Interviewer: The target is the PH domain of septin ring organizing protein mid2 from Schizosaccharomyces pombe: TLLCDGYLCQQGGDCPYWRRRYFQLIGSKLVAFQQFSKVRRATIDLSEATHIVDDNHYSDEEELEGYLYFESGFRIIFSNGDYIDFYAETVGEKDEWMSTLRQHLG

The starting antibody Fv, numbered sequentially along each chain, is: VH: QVQLVQSGAEVKKPGSSVKVSCKASGGSFSYSIISWVRQAPGQGLEWMGGIIVIVGVTNYAQKFQGRVTITADESTSTAYMELSSLRSEDTAVYYCARESRRLRGVLLIWGQGTMVTVSS VL: DIQMTQSPSTLSASVGDRVTITCRASRDIYKYLAWYQQKPGKAPKLLIYLASNLKSGVPSRFSGSGSGTEFTLTISSLQPDDFATYYCQQHDSSTLPTFGGGTKVEIK

Co-folded model of the target and the binder:
Amino acid sequence: TLLCDGYLCQQGGDCPYWRRRYFQLIGSKLVAFQQFSKVRRATIDLSEATHIVDDNHYSDEEELEGYLYFESGFRIIFSNGDYIDFYAETVGEKDEWMSTLRQHLG
Amino acid sequence: QVQLVQSGAEVKKPGSSVKVSCKASGGSFSYSIISWVRQAPGQGLEWMGGIIVIVGVTNYAQKFQGRVTITADESTSTAYMELSSLRSEDTAVYYCARESRRLRGVLLIWGQGTMVTVSS
Amino acid sequence: DIQMTQSPSTLSASVGDRVTITCRASRDIYKYLAWYQQKPGKAPKLLIYLASNLKSGVPSRFSGSGSGTEFTLTISSLQPDDFATYYCQQHDSSTLPTFGGGTKVEIK
């Protein structure tokens, strides 16, 4: 069941640099699709996700150039300590994504 | 601006334990990843372990598994590294470092180092 | 664990020389390679991440290259401030961090 969809920029997981991807949240999976198709490009399994963290918690920290804080950014943290960073096009979209994702963490 | 300030130098006997502290100022300690790296005199850098503070998950290099314990206290913004069953070859400077928020394993902010001397 | 082999272990050079330091990984780490500079009595300082990205404030005479298993750090024109020990470190998140053995750059 599709719960939320839209474009997010991802850093982490299979993306060493920021990459814009189209995502759908389907059940407990965040699925990235190949450009202009329904072909799945990557799947992020959220069953072990434990925290959804607003990027604003990092706003005063030194960071690598090009990897700075984003007002529309958030992080998914997994029980094993892995994490993946995202930012949306707008703060409103970030808030919607965070709210929906948090509901699926329990 | 994030800074990491470590506890002072220690002299220990073989068989004892040492616990080094690393206090963070500025930034969001809870959402940080803190690593510990040591360097014996005249030798190279050796990664020991680290902690993802918010979830409490630790990882240790195989060499130190069973002797090292890394913890964090969010209320004081302080990470700790405890090394037990000390030997003379554990004489080293021990550094804490905060990883880049964006790139796992990249050690961006370093503490000043803590000299631990193990001698009989 | 990924073994990082750094060469040479010691290098003598003069101010103005072009210096090249090599780092080899025991398996493919794509571009997940960082370089650090350390001066005596001081903590290491990050120079380069993701093989070729200079950290802000690092002089442009420093450059990094490579991918897969072979990586280089180059100082195009060695300056007095550059006499130090350099370490590579893989930061592939699929494994625990490991450092190379270091390269001491000494004045000739």

Designer: All structures and binding outcomes here are computed, not measured.

Interviewer: Is heavy-chain R101->K with light-chain K55->Q predicted to bind worse than the starting baseline?

Designer: Yes, far worse, with no reliable pose. In CDR-H3, R101 lay against the target's Y58 and Y69, while light-chain K55 formed a salt bridge with its E62. Lysine lacks arginine's flat tip and glutamine has no charge, so either could be responsible.

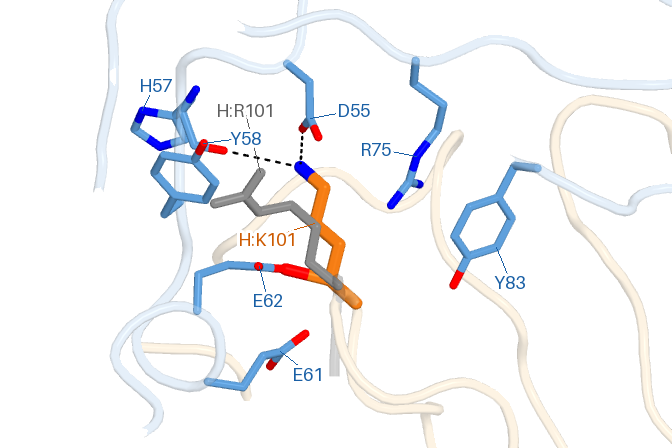
Heavy-chain R101->K near target Y58, E61 and R75, with the old side chain gray, the new orange and the target blue. In every panel, a dashed line is a polar contact in that particular model; only those that persist from model to model count as bonds in the text.

Interviewer: True or false: heavy-chain S28->N/S100->A with light-chain D92->P/L96->Q favors predicted binding.

Designer: True, and this becomes the baseline. A100 stays against the target's L64 but gives up serine's hydrogen bond to E63. N28 loses a backbone bond to target E61, and neither light-chain position makes steady contact. Heavy-chain V55 settles onto target H51 and I77, but no single substitution can take the credit.

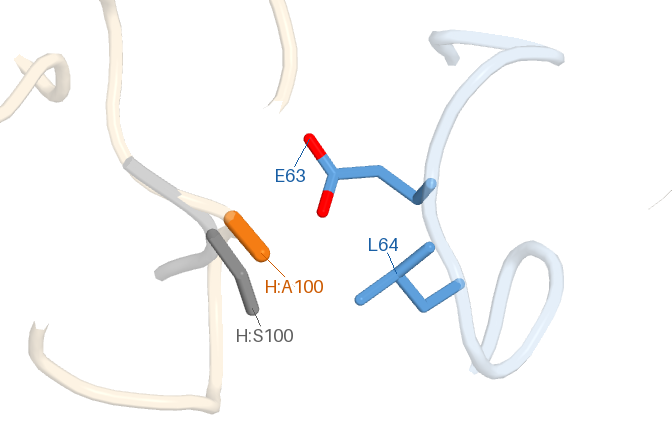
Heavy-chain S100->A beside target E63 and L64.

Interviewer: Should we expect heavy-chain S32->T/T58->I/R102->P with light-chain Y30->R to bind worse?

Designer: Yes, far worse, and the model cannot place it confidently. R102 in CDR-H3 paired with the target's D55 and D85, whereas the other positions had little or no contact. Proline removes that charge and constrains the loop, making it the likeliest cause.

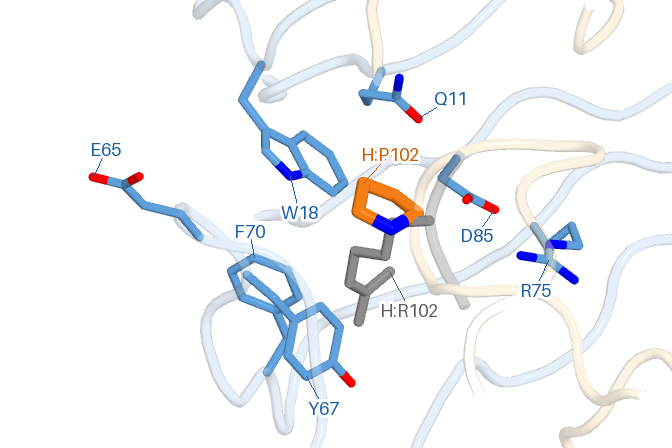
Heavy-chain R102->P near target W18, R75 and D85.

Interviewer: Does heavy-chain E99->N/R102->K compromise predicted binding?

Designer: Yes, severely, again leaving no dependable pose. E99 only grazed the target's Y83. Lysine retains the charge at 102, so arginine's reach and shape may matter, though E99 could also support the loop.

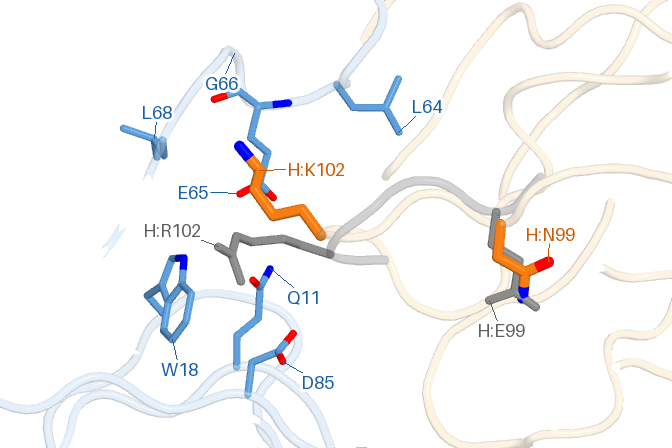
Heavy-chain E99->N/R102->K, overlaid on the earlier pose, near target W18 and D85.

Interviewer: Is heavy-chain N28->Q/V57->T/L108->A with light-chain Y30->F predicted to bind worse?

Designer: Yes, far worse. Q28, T57 and F30 form new hydrogen bonds to the target's H57, S79 and Y17, respectively. But the pose shifts, A108 loses leucine's light touch on target E62 to L64, and heavy-chain R102 leaves W18. The new bonds apparently cannot compensate.

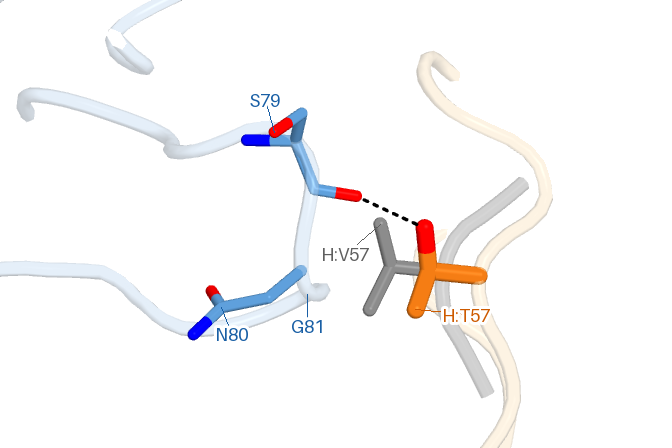
Heavy-chain V57->T near target S79, N80 and G81, with the old binder overlaid on the new pose.

Interviewer: True or false: heavy-chain V55->H/V57->W favors predicted binding.

Designer: False; it fares far worse and has no convincing pose. These CDR-H2 valines sat at the target's H51 and I77, V55 snugly and V57 loosely. The bulky rings may not fit together there.

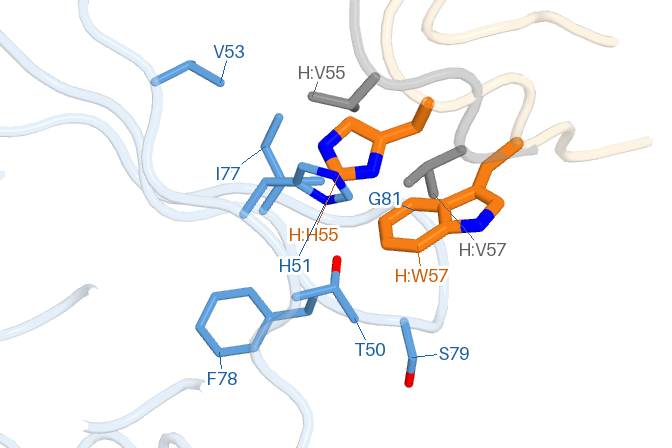
Heavy-chain V55->H/V57->W near target H51, I77 and F78.

Interviewer: Should we expect heavy-chain Y31->R/S32->A/V57->R with light-chain S93->P to bind worse?

Designer: No, about the same, so the baseline stays. Position 31 trades the target's N56 for V53 and the D54 backbone, R57 rests on N80, and P93 loses a hydrogen bond to G13. Heavy-chain I54 replaces V55 on target H51 and I77, so gains and losses may cancel.

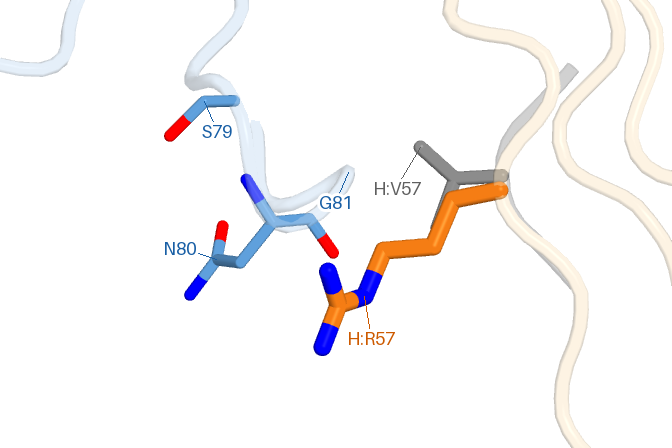
Heavy-chain V57->R near target S79 and N80, with the old binder overlaid on the new pose.

Interviewer: Does heavy-chain V55->N/E99->L with light-chain Y32->F/L50->W compromise predicted binding?

Designer: Yes, it does. N55 exchanges packing on the target's H51 and I77 for hydrogen bonds to T50 and the F78 backbone. F32 picks up target Y17 as W50 leaves it. The pose shifts, and heavy-chain N59 and A100 lose target N80 and L64, which may outweigh the gains.

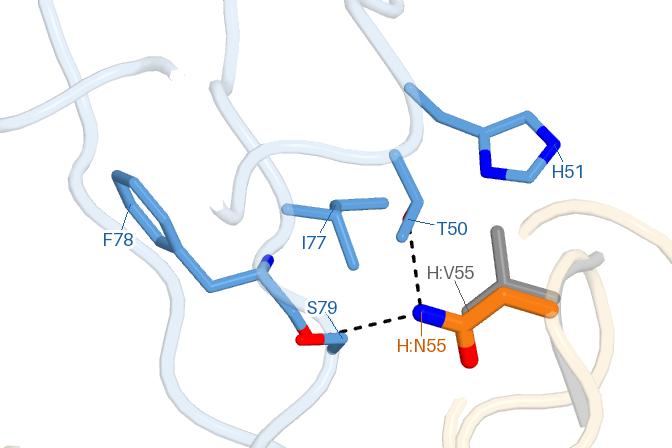
Heavy-chain V55->N near target T50, H51 and F78, with the old binder overlaid on the new pose.

Interviewer: Is light-chain K31->S/Y32->N predicted to bind worse?

Designer: No, better, and it is the new baseline. These smaller CDR-L1 residues withdraw from the target's P16 and Y17. Meanwhile, heavy-chain R98 bonds to the target's E62 backbone and R102 reaches Q11. Trimming this edge may let CDR-H3 seat better.

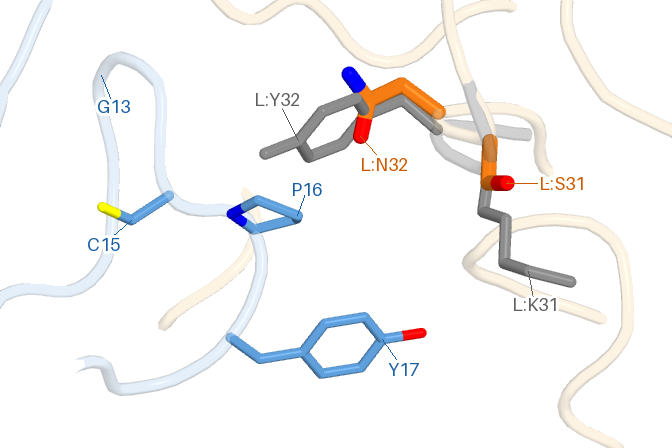
Light-chain K31->S/Y32->N beside target P16 and Y17.

Interviewer: True or false: heavy-chain Y31->R/S32->M/R104->K with light-chain H91->N favors predicted binding.

Designer: True, and all are carried forward. Position 31 moves from the target's H57 to N56. K104 stays on target D82 and Y83 but loses the D82 salt bridge, while M32 and N91 make no steady contact. Heavy-chain L108 and I109 now close onto target E62, which may help, though the cause is unclear.

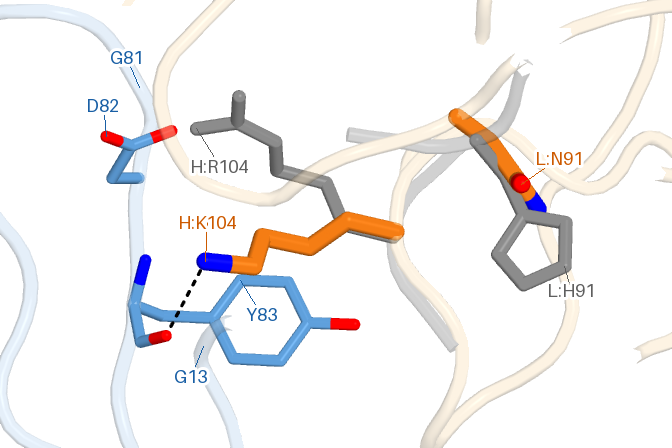
Heavy-chain R104->K and light-chain H91->N near target D82 and Y83.

Interviewer: Should we expect heavy-chain V55->I/R101->V/K104->M with light-chain S94->H to bind worse?

Designer: Yes, far worse, with no trustworthy pose. R101 paired with the target's E61 and lay against N56, E63 and Y67. Short, uncharged valine probably cannot replace it, though changes at 55 and 104 also affect contacting residues.

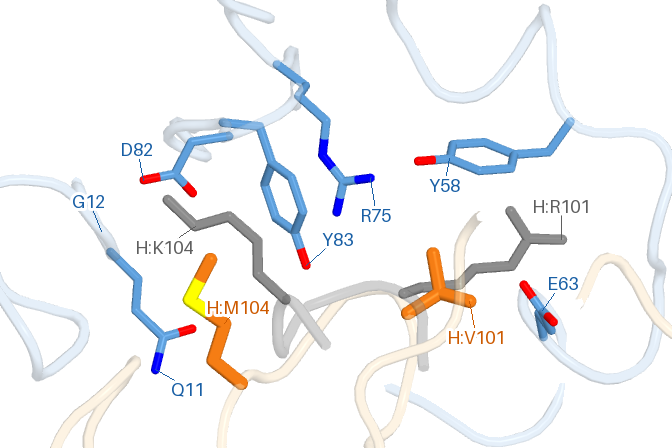
Heavy-chain R101->V/K104->M near target E63, D82 and Y83.

Interviewer: Does heavy-chain I33->K/R101->Y compromise predicted binding?

Designer: Yes, although a pose survives. Y101 keeps the backbone bonds and lies against the target's D55, Y69 and R75, but loses the E61 salt bridge. A flat ring may partly mimic arginine. K33 also gives up isoleucine's packing on target Y83.

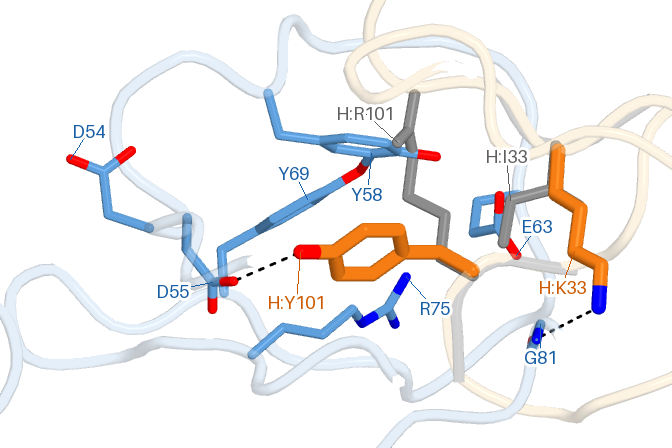
Heavy-chain I33->K/R101->Y near target D55, Y69 and R75.

Interviewer: Is heavy-chain R102->L/K104->F/L108->K with light-chain S94->R predicted to bind worse?

Designer: Yes, far worse, and no clear pose emerges. Leucine cannot pair with the target's D55 and D85 as R102 did. The residues packed against target Y83 and L64 change too, so the damage may be shared.

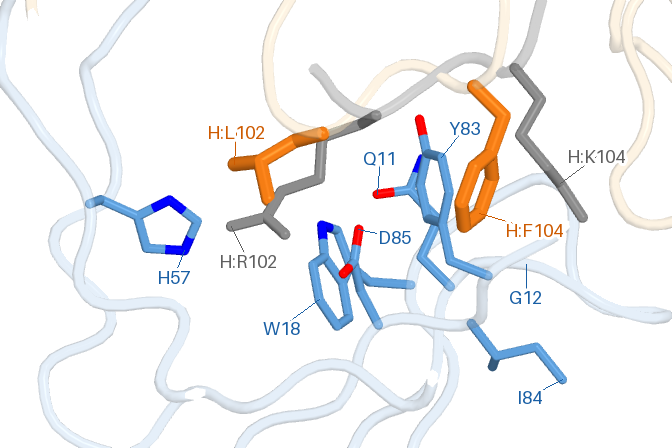
Heavy-chain R102->L/K104->F near target W18, Y83 and D85.

Interviewer: True or false: heavy-chain N28->G/L108->Q with light-chain Y49->F/S94->G favors predicted binding.

Designer: False; it is far worse. G28 loses the backbone bond the baseline makes to the target's E61. Q108 keeps target L64 but releases E62 and E63. Although F49 adds target Y67, the pose shifts and heavy-chain R98 loses its salt bridges, suggesting a weakened hold on this acidic loop.

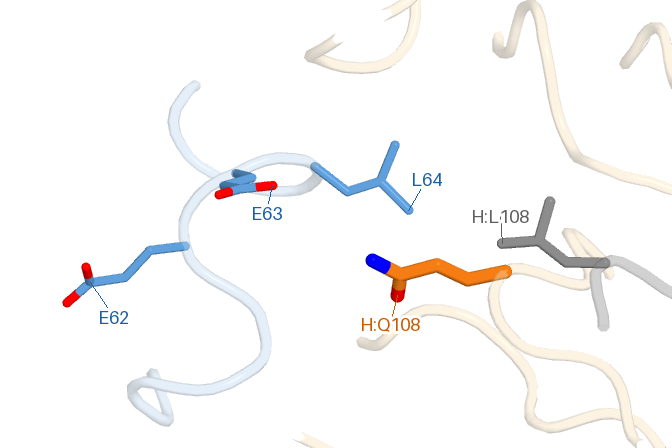
Heavy-chain L108->Q beside target E62, E63 and L64.

Interviewer: Should we expect heavy-chain I52->A/L108->K with light-chain Y49->M/K55->R to bind worse?

Designer: Yes, far worse. K108 gains a salt bridge to the target's E65, but both it and M49 leave L64. A52 no longer reaches target I77, and R55 loses E62. Extra charge seems a poor substitute for that packing.

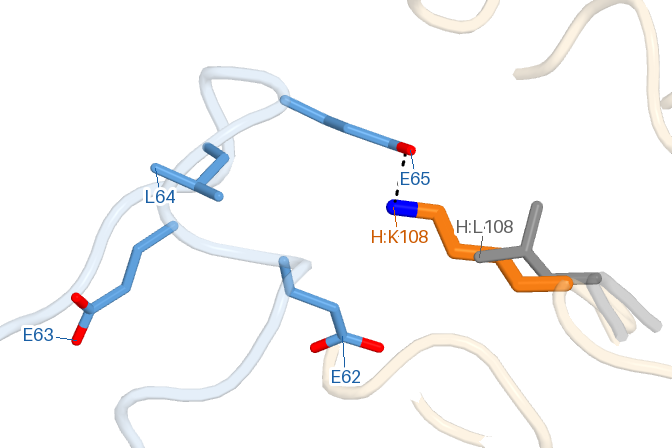
Heavy-chain L108->K beside target E62 through E65.

Interviewer: Does heavy-chain G27->R/N28->Q/R98->N with light-chain Y30->W compromise predicted binding?

Designer: Yes, heavily. N98 hydrogen-bonds to the target's E61 but cannot form arginine's salt bridges to E61 and E63, plausibly the main cost. Q28 turns from target E61 toward H57 through S59, R27 finds no steady partner, and W30 rests on P16.

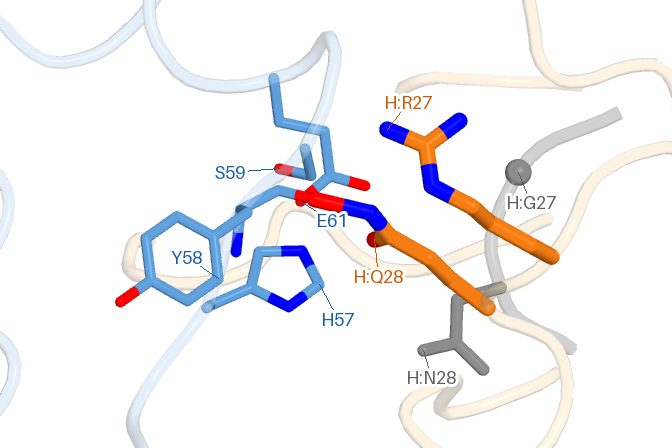
Heavy-chain G27->R/N28->Q near target H57, S59 and E61.

Interviewer: Is heavy-chain T58->D/R102->S with light-chain Y30->G/S56->A predicted to bind worse?

Designer: Yes, worse, though it still docks. S102 keeps contact with the target's Q11 and Y67 but loses W18, D55 and D85, while A56 gains E65. The missing salt bridges probably hurt. The contacts don't explain why this variant holds a pose when the lysine one does not.

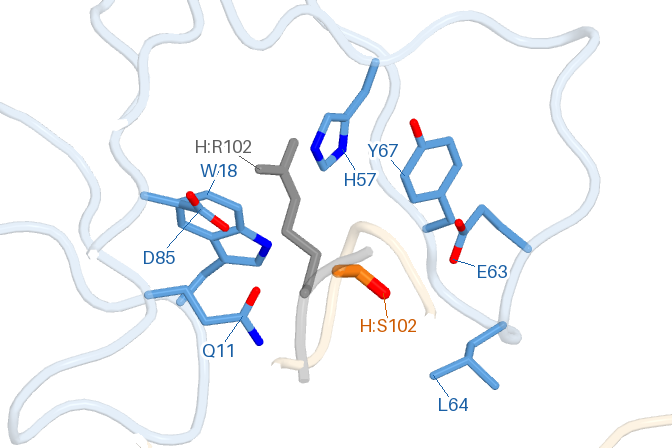
Heavy-chain R102->S near target Q11, Y67 and D85.

Interviewer: True or false: heavy-chain G27->M/L103->Y favors predicted binding.

Designer: False; it is far worse. M27 rests on the target's E61, and Y103 keeps L64 while adding a hydrogen bond to E65. Yet heavy-chain V2 and N28 lose target E61, and I52 loses G81. The larger side chains may displace existing contacts.

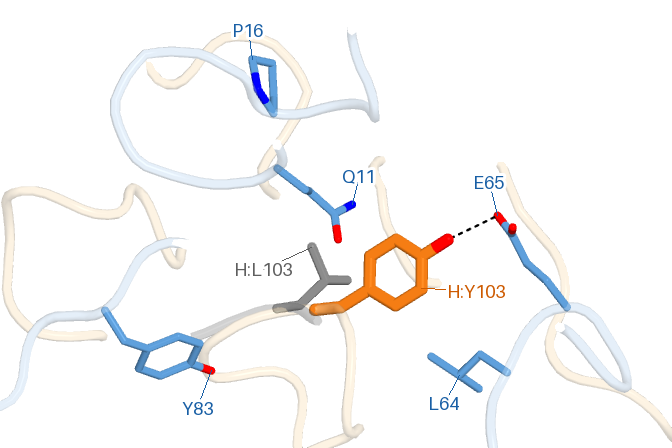
Heavy-chain L103->Y near target L64 and E65.

Interviewer: Which design is best overall?

Designer: The baseline from the tenth trial, predicted to bind far better than the start. It carries heavy-chain S28->N/Y31->R/S32->M/S100->A/R104->K and light-chain K31->S/Y32->N/H91->N/D92->P/L96->Q.

Its sequence is: VH: QVQLVQSGAEVKKPGSSVKVSCKASGGNFSRMIISWVRQAPGQGLEWMGGIIVIVGVTNYAQKFQGRVTITADESTSTAYMELSSLRSEDTAVYYCAREARRLKGVLLIWGQGTMVTVSS VL: DIQMTQSPSTLSASVGDRVTITCRASRDIYSNLAWYQQKPGKAPKLLIYLASNLKSGVPSRFSGSGSGTEFTLTISSLQPDDFATYYCQQNPSSTQPTFGGGTKVEIK

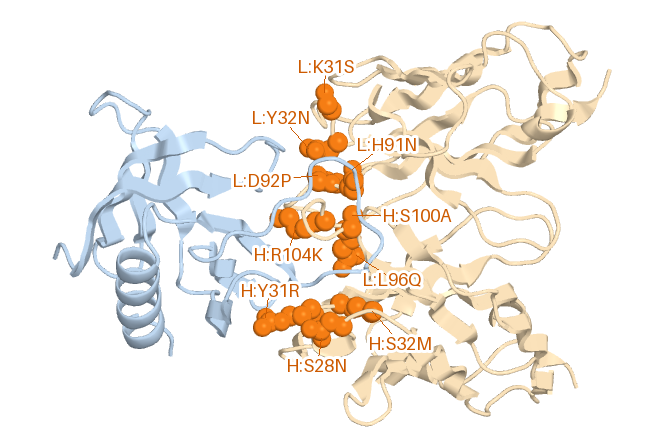
The final complex, with the target pale blue, the binder pale orange and the changed side chains as orange spheres.

Interviewer: What does this target want from a binder?

Designer: The predictions favor heavy-chain arginines at 98, 101 and 102, facing the target's E61, E63, D55 and D85, with light-chain K55 on E62. They favor nonpolar packing on target L64 from heavy-chain A100, L103 and L108 and light-chain Y49. Compact hydrophobic residues at heavy-chain 52 and 55 suit the patch around target I77, heavy-chain I33 and K104 cover Y83, and small polar residues suit light-chain 31 and 32.

Since the substitutions came in groups, these preferences are inferences. They argue against replacing those arginines, even with lysine, crowding CDR-H2 with rings, or trading established packing for new polar contacts.